Scientist: What is the target, and where is the site?

Colleague: It is 60S ribosomal protein L37, from a viral metagenome. The site spans helices and loops, mixing basic and aromatic side chains.

Scientist: The target sequence is: MATHTKRRKSVTRGWRKQAPGKHQRTTMRKRCGKKCFLGAKGRFPICKKQTCKVDKRGVYAAFIRARQWGHSAIAKKAKKTLRKIRSMTQKRQ

The starting binder, a nanobody, is: QLQLVESGGGLVQAGGSMRLSCAASRNTDNYPMGWHRQAPGKQRELVAKIHGTETTYADSVKGRFTISRDNTKNTVYLQMNSLKVEDTAVYYCAALSLFTQPDYWGQGTQVTVSS

Colleague: Numbering runs sequentially along each chain, not by an antibody scheme. All structures and binding effects here are predicted by computation, not measured. Each round edits the best design so far, called the reference.

Scientist: What does Asp103Trp, in CDR3, do?

Colleague: It ranks lower than the start. Neither design has a reliable pose, so contacts cannot explain why, though losing an acid may be unhelpful against so basic a target.

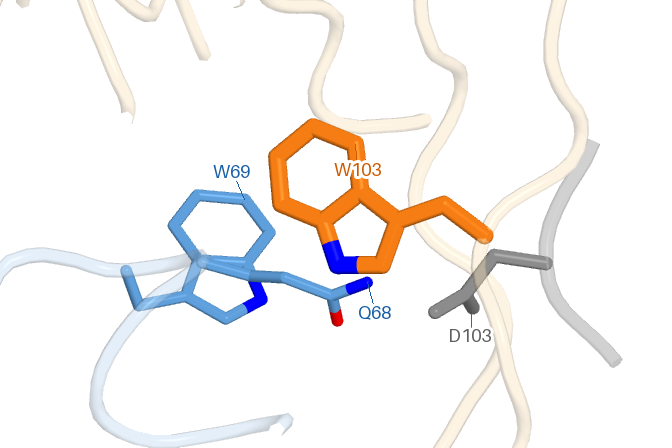
Asp103Trp, with the old binder overlaid on the new pose, shows the old side chain in gray, the new in orange, and target Gln68 and Trp69 in blue. Here and below, any dashes link polar atoms that lie close in one sampled model; a bond that most other predictions lack is treated as absent in the text.

Scientist: And Met33Asp/Leu98Gly, in CDR1 and CDR3?

Colleague: The predicted effect is negative, so the start remains the reference. Two hydrophobic side chains go, but placement stays uncertain and neither edit can be singled out.

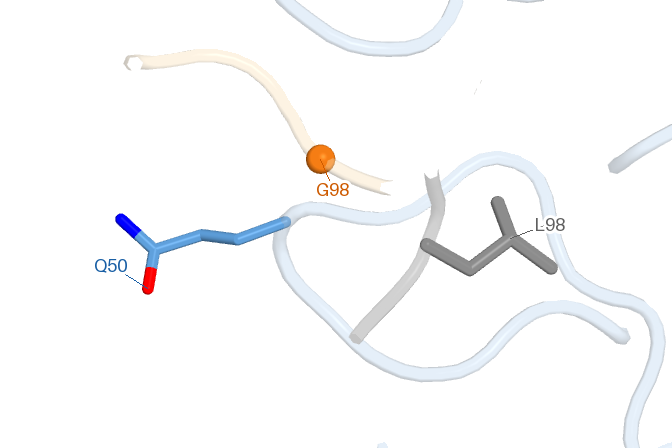
Leu98Gly appears near target Gln50, with the old binder overlaid on the new pose.

Scientist: What about Pro102Asp in CDR3?

Colleague: It ranks higher and becomes the reference. A credible pose emerges, with Asp102 lying against target Arg16 in a salt bridge. Charge pairing probably helps, and removing proline may also free the loop.

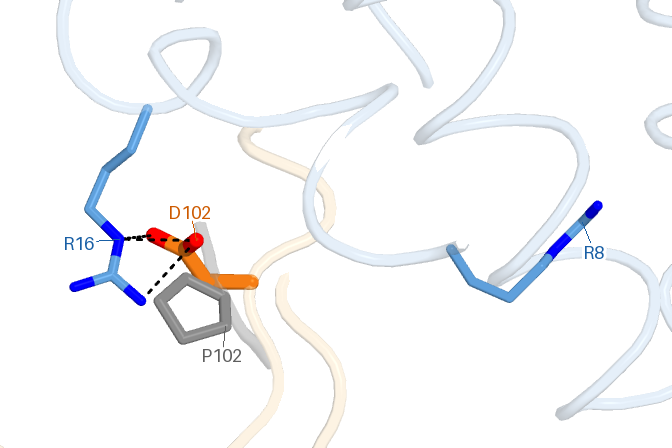
Pro102Asp is shown with target Arg8 and Arg16.

Scientist: How does Leu98Gln/Gln101Phe fare in the same loop?

Colleague: It ranks lower, and the pose becomes uncertain. In the reference, Leu98 touches target Arg43 and Phe44, while Gln101 hydrogen-bonds to target Trp15 and the Pro45 backbone. Phenylalanine cannot make those bonds, but either edit could be responsible.

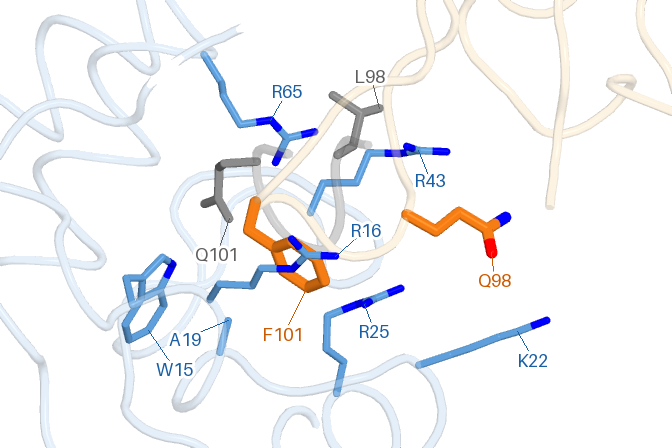
Leu98Gln/Gln101Phe is shown with target residues including Trp15, Arg43 and Arg65.

Scientist: And His51Arg/Phe99Asp, pairing CDR2 with CDR3?

Colleague: The predicted effect is negative. His51 only grazes target Arg43, whereas Phe99 rests against target Arg25, Gly42 and Arg43. The variant has no dependable pose, perhaps because the ring is missing.

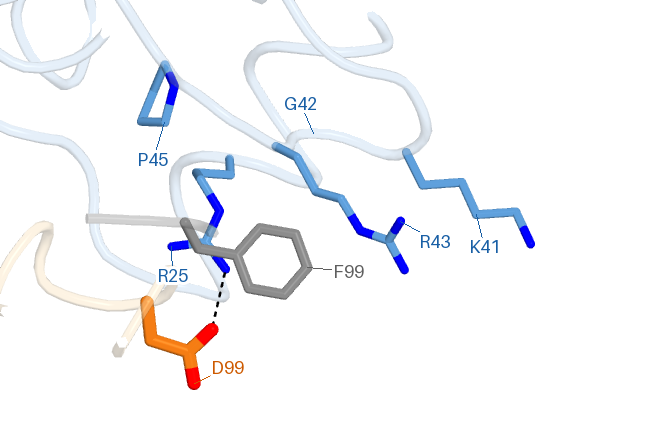
Phe99Asp appears with target Arg25, Lys41, Gly42, Arg43 and Pro45.

Scientist: What of Leu96Ser/Phe99Asp, both in CDR3?

Colleague: This also ranks lower, with no settled pose. Leu96 lies against target Arg65 and Trp69, and serine offers less surface. Asp99 features in both rounds, suggesting that opposite charge cannot replace ring packing, though it is never tested alone.

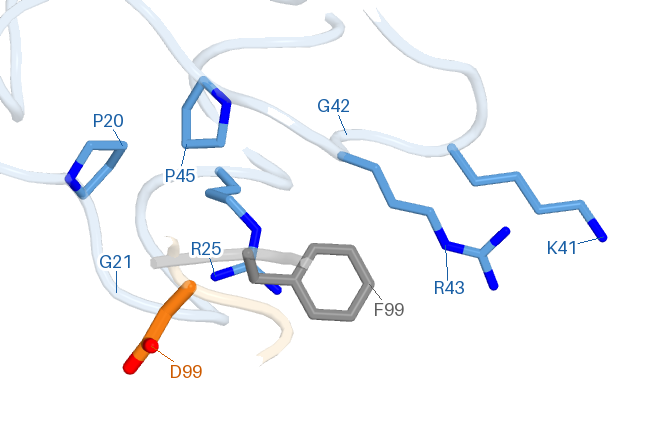
Phe99Asp is drawn with target residues including Pro20, Arg25 and Arg43.

Scientist: What happens with Leu98Glu/Phe99Trp?

Colleague: The predicted effect is positive, and both edits join the reference. Glu98 keeps leucine's contacts with target Arg43 and Phe44, including the backbone hydrogen bond to Phe44, and adds a salt bridge to Arg43. Trp99 keeps a ring against target Arg25 and Arg43. Their contributions cannot be separated.

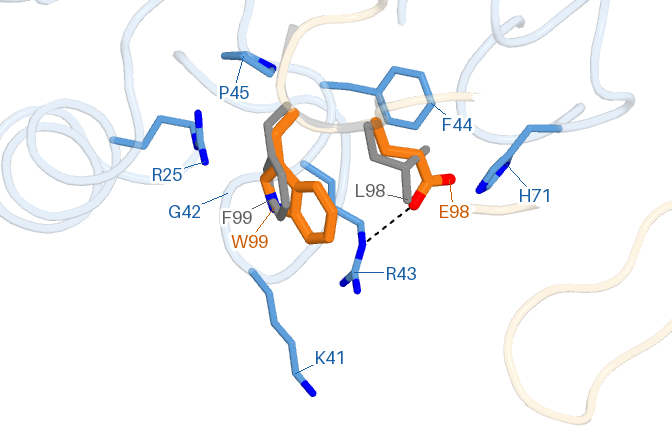
Leu98Glu/Phe99Trp appears with target residues including Arg25, Arg43 and Phe44.

Scientist: And Pro32Gln/Gly34Asn in CDR1?

Colleague: It ranks far lower and lacks a trustworthy pose. Pro32 sits against target Trp69, which Gly34 just brushes. Larger polar groups may crowd that ring or reshape the loop.

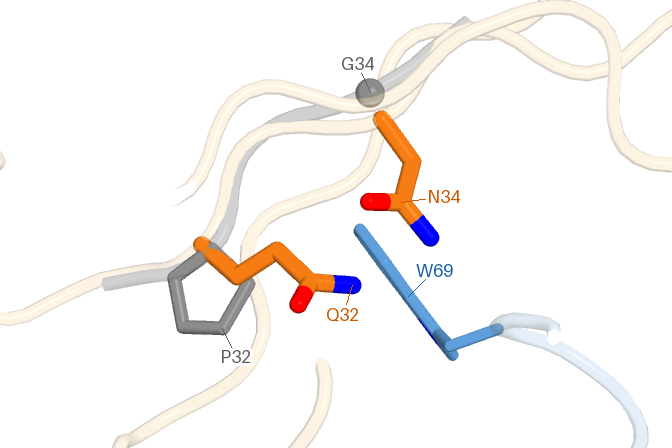
Pro32Gln/Gly34Asn is overlaid on the earlier pose beside target Trp69.

Scientist: How about Ala94Thr/Thr100Lys in CDR3?

Colleague: The predicted effect is strongly negative. Position 94 still touches target Trp69, and position 100 still skims target Trp15. Contacts even appear elsewhere, including a salt bridge from binder Asp102 to target Arg65, so they do not explain the drop.

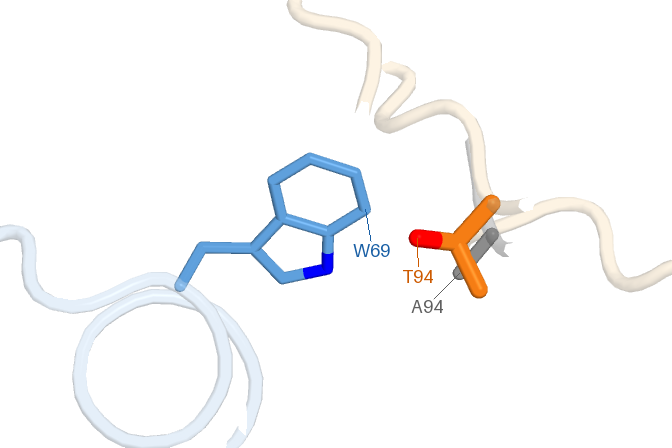
Ala94Thr is shown beside target Trp69.

Scientist: What does Trp99Arg do alone?

Colleague: It ranks lower. Arg99 leaves target Arg25 and Arg43, plausibly through charge repulsion, to touch target Pro20 and Gly21 and hydrogen-bond to the Ala19 backbone. Among other changes, binder Pro32 loses contact with target Trp69.

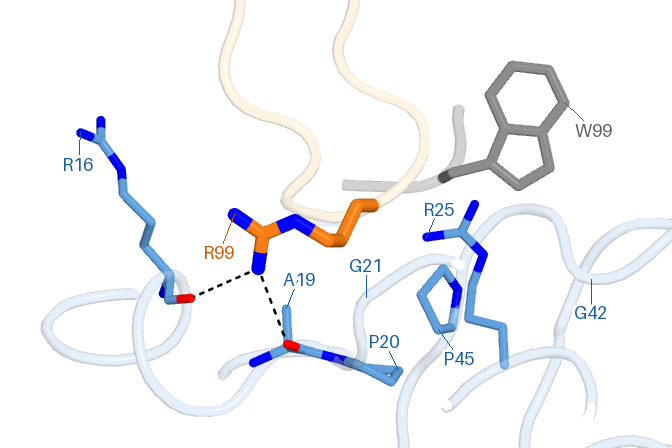
Trp99Arg appears with target residues including Ala19, Pro20, Gly21 and Arg25.

Scientist: And Trp99Asn?

Colleague: That ranks lower too. Asn99 hydrogen-bonds to target Arg25, but the ring's packing is gone and the pose moves. Despite new hydrogen bonds elsewhere, binder Glu98 loses its packing against target Arg43 and its backbone bond to Phe44. The ring may help hold its neighbour in place.

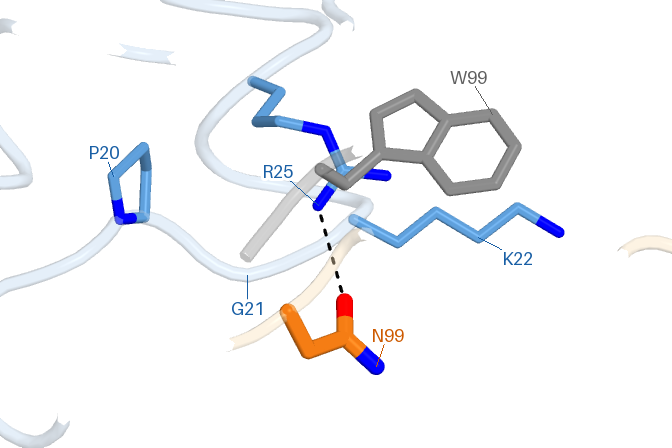
Trp99Asn appears with target Pro20, Gly21, Lys22 and Arg25, with the old binder overlaid on the new pose.

Scientist: What about Trp99Gly/Asp103Phe?

Colleague: It ranks far lower, with no clear placement. It removes both the ring against target Arg25 and Arg43 and the salt bridge from Asp103 to target Arg65. Either loss could matter.

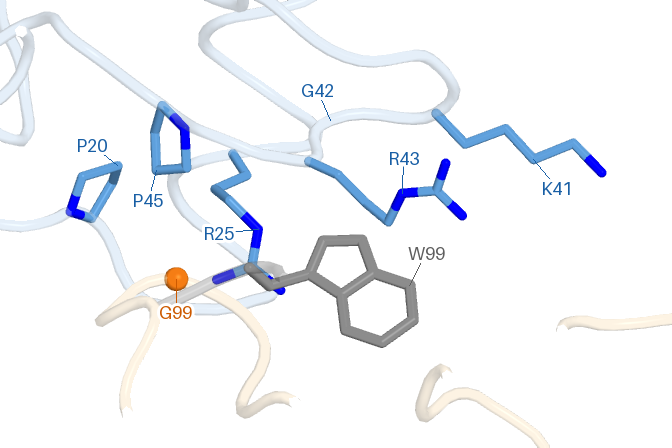
Trp99Gly is drawn with target residues including Arg25, Gly42 and Arg43.

Scientist: How does His51Arg/Gln101Met compare?

Colleague: It ranks higher, giving a new reference. His51 has no stable contact, while Arg51 approaches target Arg43, a like charge. Met101 gives up glutamine's hydrogen bonds to target Trp15 and Pro45 but stays against Phe44, Ala61 and Arg65. A flexible nonpolar chain may suit that patch, though neither edit is isolated.

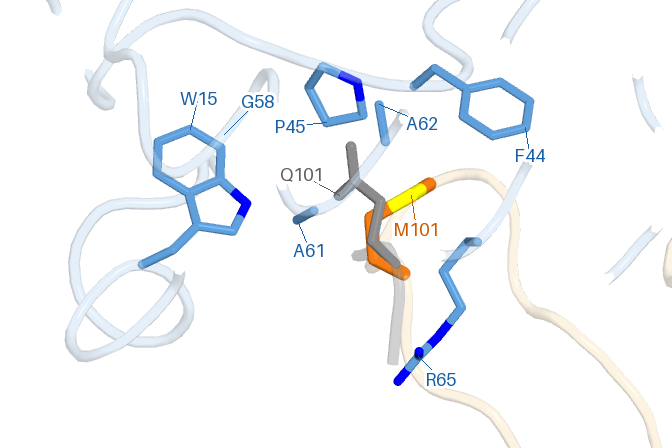
Gln101Met appears with target residues including Trp15, Phe44, Ala61 and Arg65.

Scientist: And Trp99Tyr?

Colleague: The predicted effect is positive, and the edit is kept. Tyr99 loses tryptophan's hydrogen bond to the target Lys41 backbone, but retains target Arg25 and Arg43 and adds Gly42. Binder Arg51 now also lies against target Arg43. The smaller ring may fit this loop more closely.

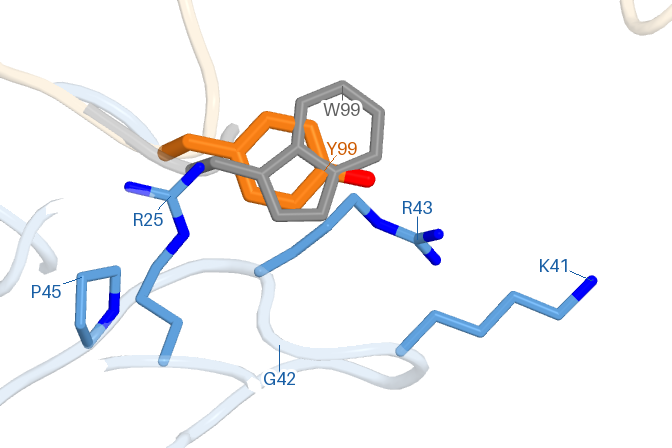
Trp99Tyr is shown with target Arg25, Lys41, Gly42, Arg43 and Pro45.

Scientist: What does Arg51Lys/Ser97Thr, in CDR2 and CDR3, do?

Colleague: It ranks far lower, conservative as it looks. Lys51 keeps the like charge near target Arg43 without arginine's packing, while Thr97 retains the backbone hydrogen bond to target Arg65. The binder moves, parting Glu98 from target Phe44 and Tyr99 from target Gly42. Losing arginine's flat end or adding threonine's branch could be the cause.

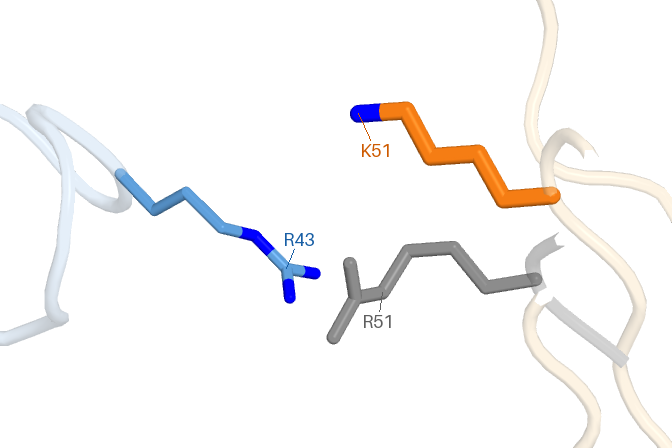
Arg51Lys is shown beside target Arg43.

Scientist: And Gly34Gln/Arg51Tyr, in CDR1 and CDR2?

Colleague: The predicted effect is strongly negative, and the pose is unresolved. Tyrosine replaces the arginine lying against target Arg43, and glutamine adds bulk near target Trp69. Both rounds enlarging Gly34 fare badly, hinting at limited room, but each includes another edit.

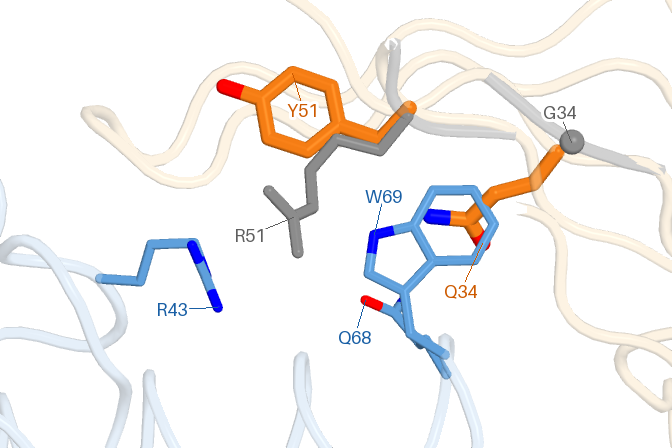
Gly34Gln/Arg51Tyr is overlaid on the earlier pose with target Arg43, Gln68 and Trp69.

Scientist: Which design is best overall?

Colleague: The reference carrying His51Arg/Leu98Glu/Phe99Tyr/Gln101Met/Pro102Asp. It ranks far higher than the start, and its interface is predicted with confidence.

Its sequence is: QLQLVESGGGLVQAGGSMRLSCAASRNTDNYPMGWHRQAPGKQRELVAKIRGTETTYADSVKGRFTISRDNTKNTVYLQMNSLKVEDTAVYYCAALSEYTMDDYWGQGTQVTVSS

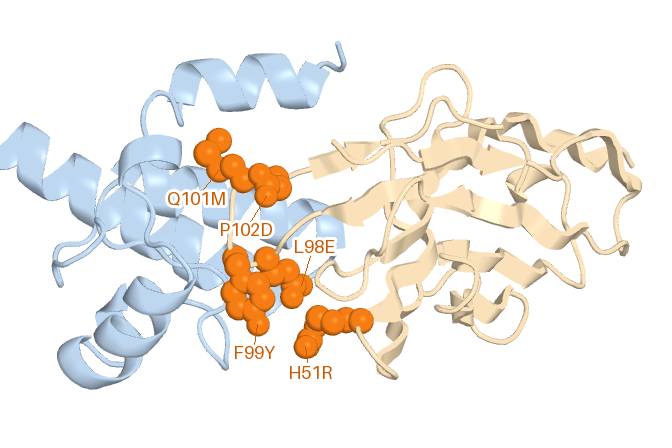
The whole final complex shows the target in pale blue and the binder in pale orange, with side chains that differ from the start as orange spheres.

Scientist: So what does this target want from a binder?

Colleague: The predictions favor a CDR3 that places acids opposite arginines. Binder Glu98 pairs with target Arg43, Asp102 with target Arg16, and Asp103 with target Arg8 and Arg65. Backbone hydrogen bonds from this loop to target Phe44, Arg65 and Trp69 accompany those bridges.

They also favor packing. Binder position 99 does best with an aromatic ring, tyrosine over tryptophan, probably because a flat face suits the target's arginines. Arg51 and Met101 are favored as a pair, although methionine's placement is less certain: in the final model it lies against target Arg8, Trp15 and Arg16 instead of its earlier patch. Target Trp69 is surrounded by binder Pro32, Lys49, Leu96 and Glu98, plus framework His36 and Leu46, a cluster that seems worth preserving.

The predictions disfavor replacing the ring at 99 with a small or charged side chain, or Asp103 with an aromatic. On the weaker evidence of paired edits, they also argue against enlarging Gly34, exchanging Arg51 for lysine or tyrosine, and introducing Ala94Thr/Thr100Lys.